Single-residue edits to a minibinder against a YHS domain-containing protein

The starting design is a helical minibinder of 77 residues that lays its fourth helix against the target, a YHS domain-containing protein, with support from its second and third helices. All complexes described here are models, and the binding outcomes are predicted from them, not measured.

Target sequence: MLDSGRSVSQARPFRAAILALALALGPAAAGAAQDYGLTTQRVVVDPLSGIALFGYDPVAYFVDGKPVPGSPDHEWRWSGATWRFASAANKAEFQRAPESFAPAYGGYDADAVLRRSPVAADPSVFAVRDERLFLFRSPEARDAFFATGGPAAADQIWPGLLAELSP

Starting design: MNAEFLSPEELIRVLREMRDAKAIRAALERFFDARGGERDAALAARAVLEENEADFDDPETLHTVQRIIARYVLRRP

In silico complex, binder last:
Amino acid sequence: MLDSGRSVSQARPFRAAILALALALGPAAAGAAQDYGLTTQRVVVDPLSGIALFGYDPVAYFVDGKPVPGSPDHEWRWSGATWRFASAANKAEFQRAPESFAPAYGGYDADAVLRRSPVAADPSVFAVRDERLFLFRSPEARDAFFATGGPAAADQIWPGLLAELSP
Amino acid sequence: MNAEFLSPEELIRVLREMRDAKAIRAALERFFDARGGERDAALAARAVLEENEADFDDPETLHTVQRIIARYVLRRP
Repeated sequence: MLDSGRSVSQARPFRAAILALALALGPAAAGAAQDYGLTTQRVVVDPLSGIALFGYDPVAYFVDGKPVPGSPDHEWRWSGATWRFASAANKAEFQRAPESFAPAYGGYDADAVLRRSPVAADPSVFAVRDERLFLFRSPEARDAFFATGGPAAADQIWPGLLAELSP
Repeated sequence: MNAEFLSPEELIRVLREMRDAKAIRAALERFFDARGGERDAALAARAVLEENEADFDDPETLHTVQRIIARYVLRRP
């Protein structure tokens, strides 16, 4: 169940175009510490509840243009995290294509990625630029990130940082 | 790019070669606007996309297309 939404809807030979998640299959504990660690560190969660984005709906940032709290009545586990949604419709769209709605850089403060510092973001401080969701700990971090051409730099830094977070 | 005149199949074939998110958004919006029923047009594009997701070489392009289509599917009447 590497990318559960995709395998249901497509019977053709799915090239590894969506295989970015496949590398965790080697060890027998792929569903345990390694996958869970990679998946958990890939997405920032509340360590007690396992909930991503403090329970805010990741789809709503794109369709409503604002942070909207999700409901415990609409949950789905994906990528080692529990995601909440404001509606069944939003949940269904996330299930279809979760990587399309998940925040950049696992939901860490995008500006802090530039310093290789994995800092939790405030779900109310965000930007959608070029159809990507970025989160920040503060409006000042958001302003600084875009003033310095941050997405291009952060995209180059993130894979190495992610690897360090999940040794 | 005259996306307003393309069939859903032609649209998806053109989109999979694109890399610029702004250009992808513009093409999808022209396609939807030309058909007057934006949600129905989005559902038509989604149906073709689902048959052809494996043909996208660039995951970011696929995700951008999926996200924009979903926005129009989720719009309230």

Along binder helix 4, His63, Gln66, Arg67, Ala70 and Leu74 cover a largely helical target surface that includes Phe62, Val63, Glu93, Ser100 and Phe101. Salt bridges flank this patch. Binder Arg25 and Arg71 pair with target Glu131, while binder Arg46 and Glu50 pair with target Glu93 and Arg96, respectively.

The first mutant, R25I, replaces the helix 2 arginine that pairs with target Glu131. It is predicted to bind more weakly than the starting design, which remains the current lead. Isoleucine still rests against Glu131, but nonpolar contact probably cannot make up for the lost salt bridge.

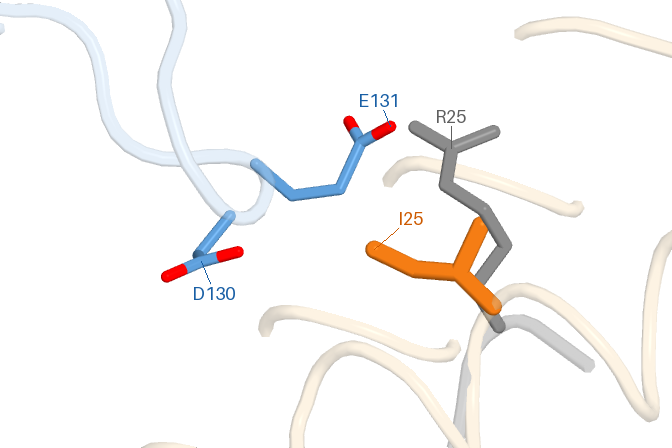
R25I near target Asp130 and Glu131, with the old side chain in gray, the new one in orange and target residues in blue. In every panel, a dashed line is a polar contact in that particular model; a bond that most other predictions lack is treated as absent in the text.

A45L enlarges a helix 3 alanine that has no stable contact with the target. The calculation favors the edit, and this mutant becomes the current lead. Leucine makes no stable contact either, so the interface does not explain the gain; better packing within the binder is one possibility.

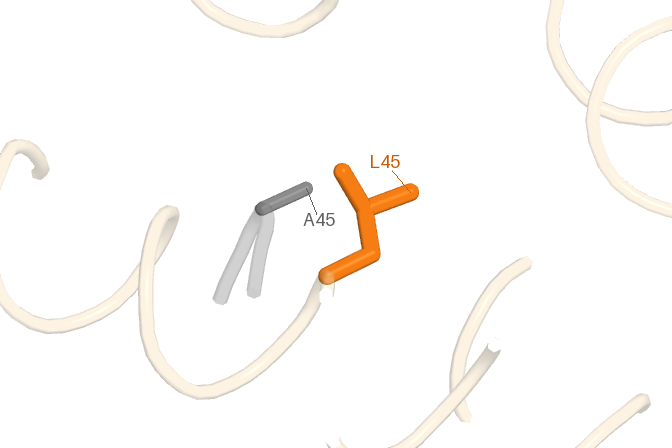
The A45L site, with no target residue near enough to be drawn.

On helix 4, L62F exchanges a leucine that also lacks a lasting target contact. The modelled interface improves, and the edit is carried forward with A45L. The new phenylalanine only grazes target Ser100, but its neighbors adjust: binder Glu60 meets target Arg132, binder His63 gains a hydrogen bond to Ser100, and binder Gln66 trades its hydrogen bond to that serine for packing. The benefit may therefore come indirectly, from how the helix is seated.

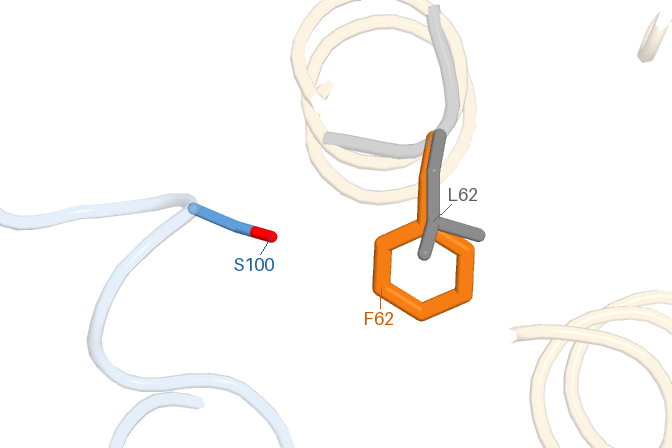
L62F beside target Ser100.

F5D puts aspartate in place of a loop phenylalanine near the binder's N terminus, which has no regular partner on the target. The edit is predicted to be damaging. Aspartate finds no partner either, leaving the result unexplained by contacts, although the ring may help support the binder's own fold.

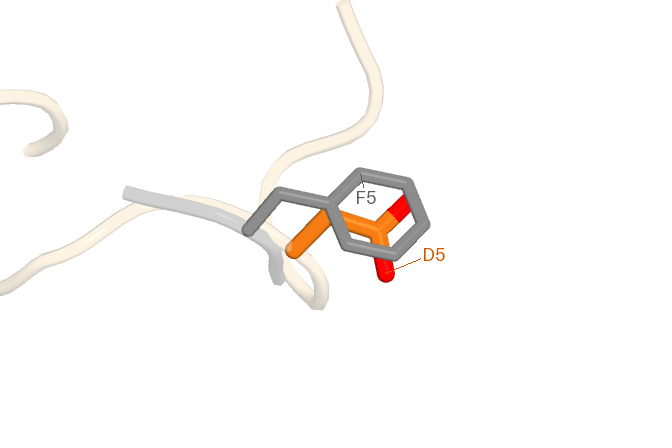
The F5D site, with no target residue within drawing range.

A21E introduces an acid where a helix 2 alanine lies against target Asp130. This mutant is predicted to bind far more weakly than the current lead. Glutamate keeps the contact but brings two negative charges together, so repulsion and added bulk are both plausible causes.

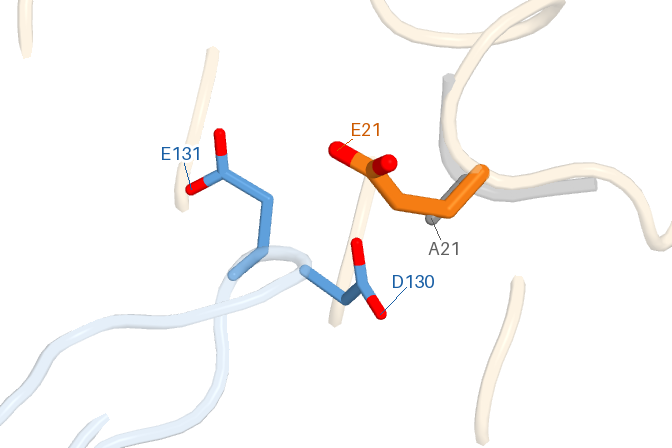
A21E near target Asp130 and Glu131, with the earlier binder superimposed on the new pose.

In R46V, valine replaces the helix 3 arginine that forms a salt bridge with target Glu93 and lies against the like-charged target Arg96. The calculation disfavors the change. Valine retains only the Arg96 contact. New interactions elsewhere, including a salt bridge from binder Arg76 to target Asp64, apparently fail to offset the lost pairing with Glu93.

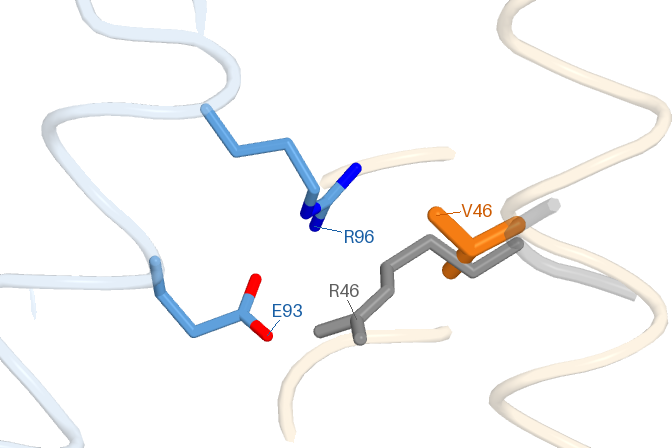
R46V with target Glu93 and Arg96.

H63F alters the helix 4 histidine that contacts target Glu99 and Ser100 and hydrogen-bonds to the serine. The modelled interface deteriorates sharply. Phenylalanine touches only Glu99, the binder shifts, and contacts from binder Glu60 to target Arg132 and from binder Gln66 to target Phe101 disappear. A ring without polar atoms seems unable to hold the helix in the same place.

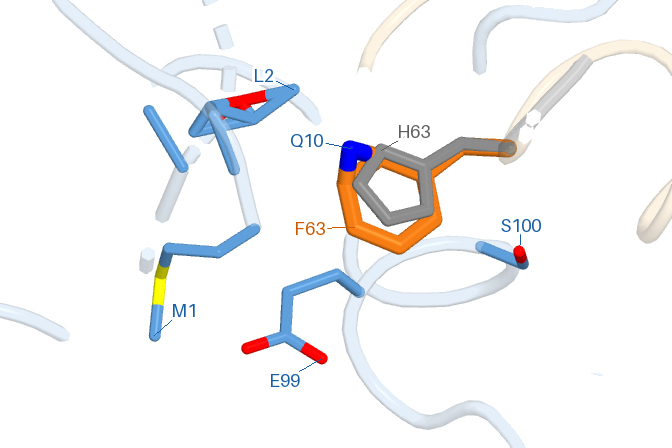
H63F with target Glu99, Ser100 and nearby N-terminal residues, the earlier binder superimposed on the new pose.

H63T substitutes a small polar residue for the same histidine beside target Glu99 and Ser100. It is strongly disfavored by the calculation. Threonine scarcely reaches Ser100, and binder Glu60 and Gln66 again lose packing contacts. Polarity alone appears insufficient without histidine's reach and shape.

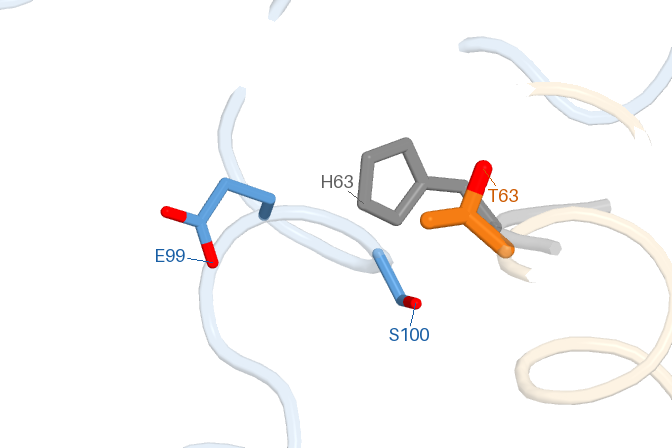
H63T next to target Glu99 and Ser100.

R46W places a large aromatic residue where arginine meets target Glu93 and Arg96. The edit is predicted to be severely damaging. The mutant cannot be placed reliably on the target, so its contacts are unknown, but tryptophan cannot supply the charge that paired with Glu93.

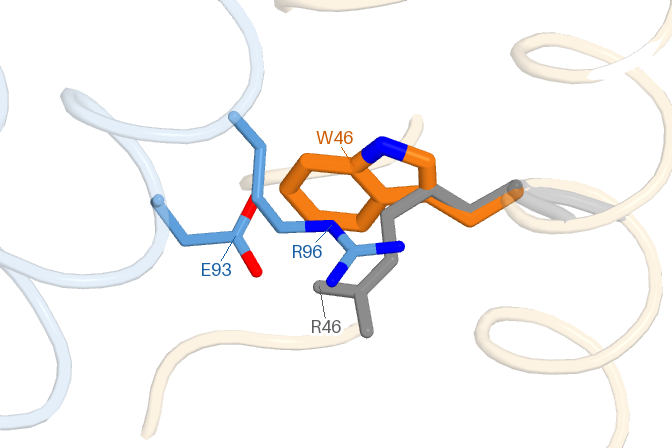
R46W near target Glu93 and Arg96, with the mutant superimposed on the earlier design's pose.

I68Y changes a helix 4 isoleucine that sits against target Glu131. Weaker binding is predicted. Tyrosine makes only glancing contact with Glu131, while binder Arg25 gains packing there and a salt bridge to target Asp130. The compact isoleucine probably fits this target loop better than the long ring does.

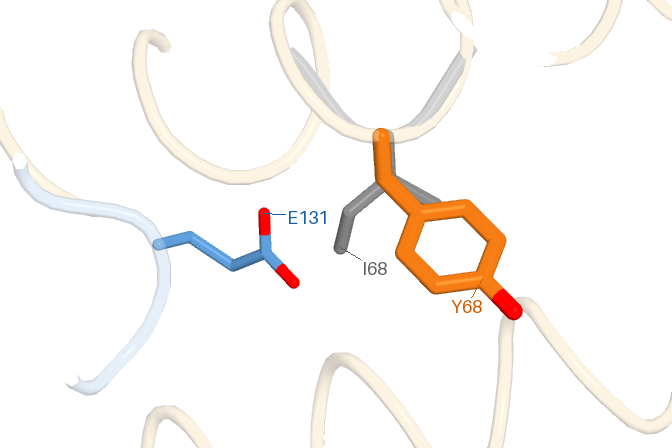
I68Y beside target Glu131.

A21K gives a positive charge to the position where alanine touches target Asp130. The calculation disfavors this mutant by a wide margin. Lysine contacts Asp130 and hydrogen-bonds to its backbone, but also approaches the positive target Arg132, which loses its contact with binder Glu60. Since both charges fare poorly at position 21, small size may be what matters.

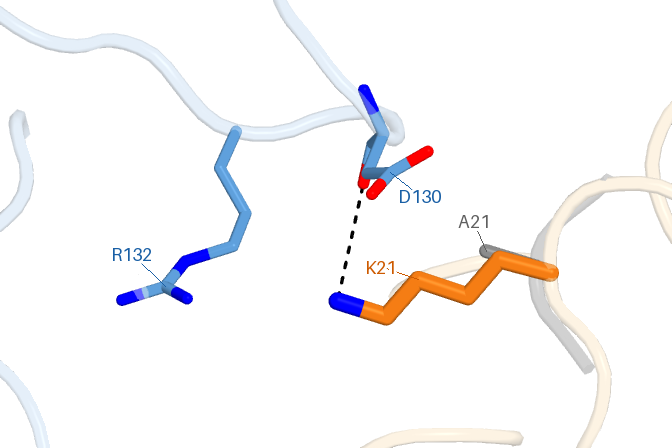
A21K with target Asp130 and Arg132, the earlier binder superimposed on the new pose.

With R46N, a short neutral amide replaces the arginine next to target Glu93 and Arg96. Predicted binding is much weaker, and no dependable arrangement of the complex emerges. Aliphatic, aromatic and polar replacements all fall short here, which suggests a need for a long, positively charged side chain.

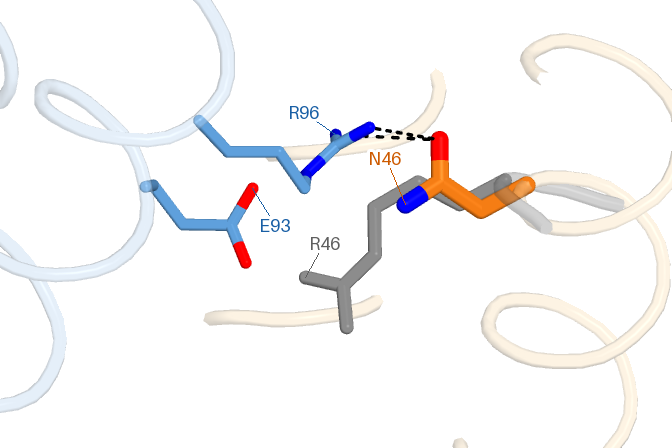
R46N with target Glu93 and Arg96.

H63A trims the histidine at target Glu99 and Ser100 to a methyl group. The modelled interface deteriorates greatly. Alanine still touches Ser100 but loses the hydrogen bond and the Glu99 contact. That bond is missing in all three replacements at this position and is a likely common cause of their losses.

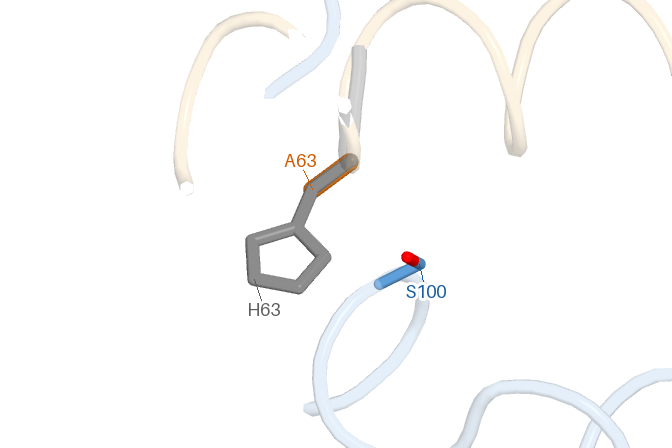
H63A beside target Ser100, with the earlier binder superimposed on the new pose.

R67Q edits the helix 4 arginine that lies against target Phe62, Ser100, Phe101 and Glu131 and hydrogen-bonds to the backbones of Ser100 and Glu131. It is predicted to be highly damaging. Glutamine preserves these contacts, so they do not explain the loss. The cause may be the missing positive charge near Glu131, or changes nearby: binder His63 leaves target Glu99 and bonds to Ser100 only through backbone, and binder Glu60 leaves target Arg132.

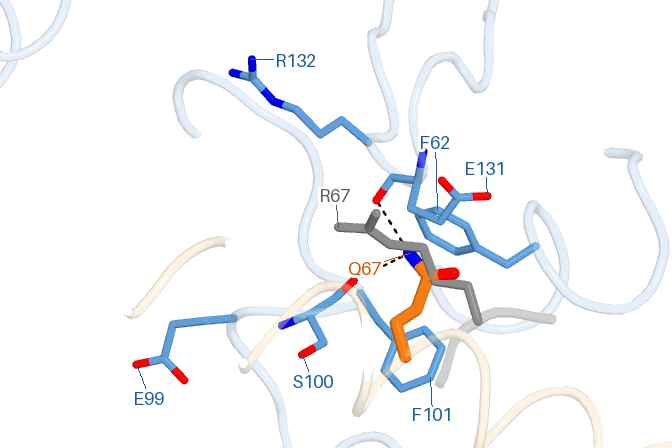
R67Q among target Phe62, Glu99, Ser100, Phe101, Glu131 and Arg132.

Q66R lengthens and charges a helix 4 residue that rests on target Ala97, Ser100 and Phe101. The mutant is predicted to bind more tightly and becomes the current lead, retaining A45L and L62F. Arginine keeps the packing and adds a salt bridge to target Glu93, which presumably outweighs its closeness to target Arg96.

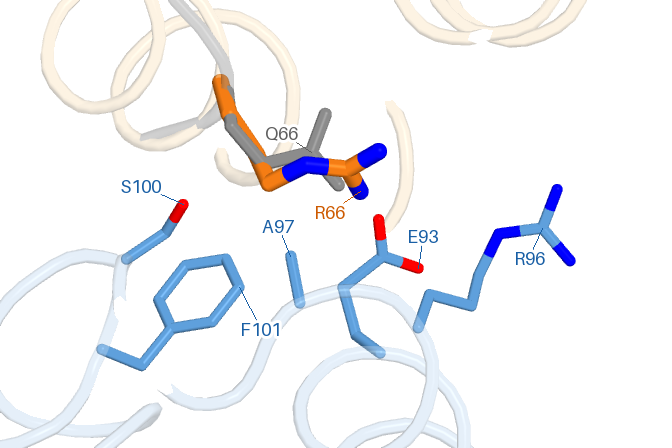
Q66R with target Glu93, Arg96, Ala97, Ser100 and Phe101.

A70Y puts tyrosine in place of the helix 4 alanine that contacts target Phe101. The calculation strongly disfavors it, and the edit is not kept. The model gives no trustworthy placement from which to read contacts, but the ring is probably too large for the space between helix and target.

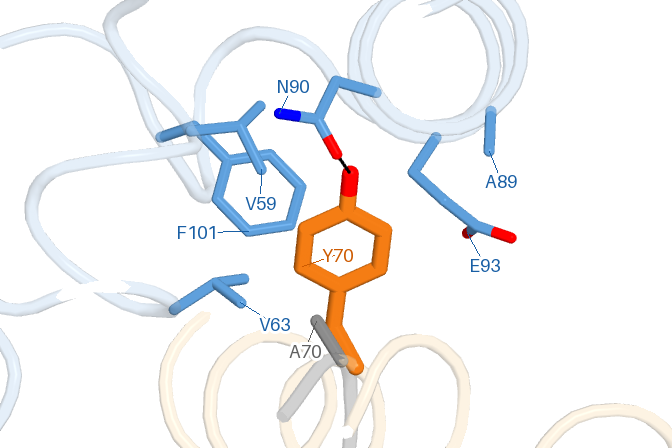
A70Y among target Val59, Val63, Ala89, Asn90, Glu93 and Phe101.

The best design overall combines A45L, L62F and Q66R and is predicted to bind far more tightly than the starting design.

Final design: MNAEFLSPEELIRVLREMRDAKAIRAALERFFDARGGERDAALALRAVLEENEADFDDPETFHTVRRIIARYVLRRP

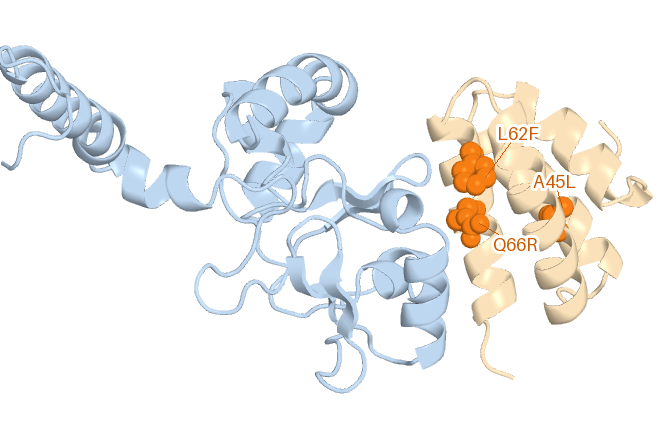
The final complex, with the target in pale blue, the binder in pale orange and side chains that differ from the start as orange spheres.

Against this target, the predictions favor a helix seated on target Ser100 and Phe101, with positive charges directed at target Glu93 and Glu131. On the binder, this means arginines at 46 and 66 for Glu93, arginines at 25 and 67 near Glu131, a hydrogen-bonding histidine at 63, a compact nonpolar residue at 68 and small residues at 21 and 70. Binder Glu50, Arg71 and Leu74 also form part of the interface, although no mutant tests them. Binder Phe5, Leu45 and Phe62 are preferred despite little or no direct contact. The predictions argue against removing the interface arginines, replacing binder His63, putting a long charged residue at 21, or placing a bulky ring at 68 or 70.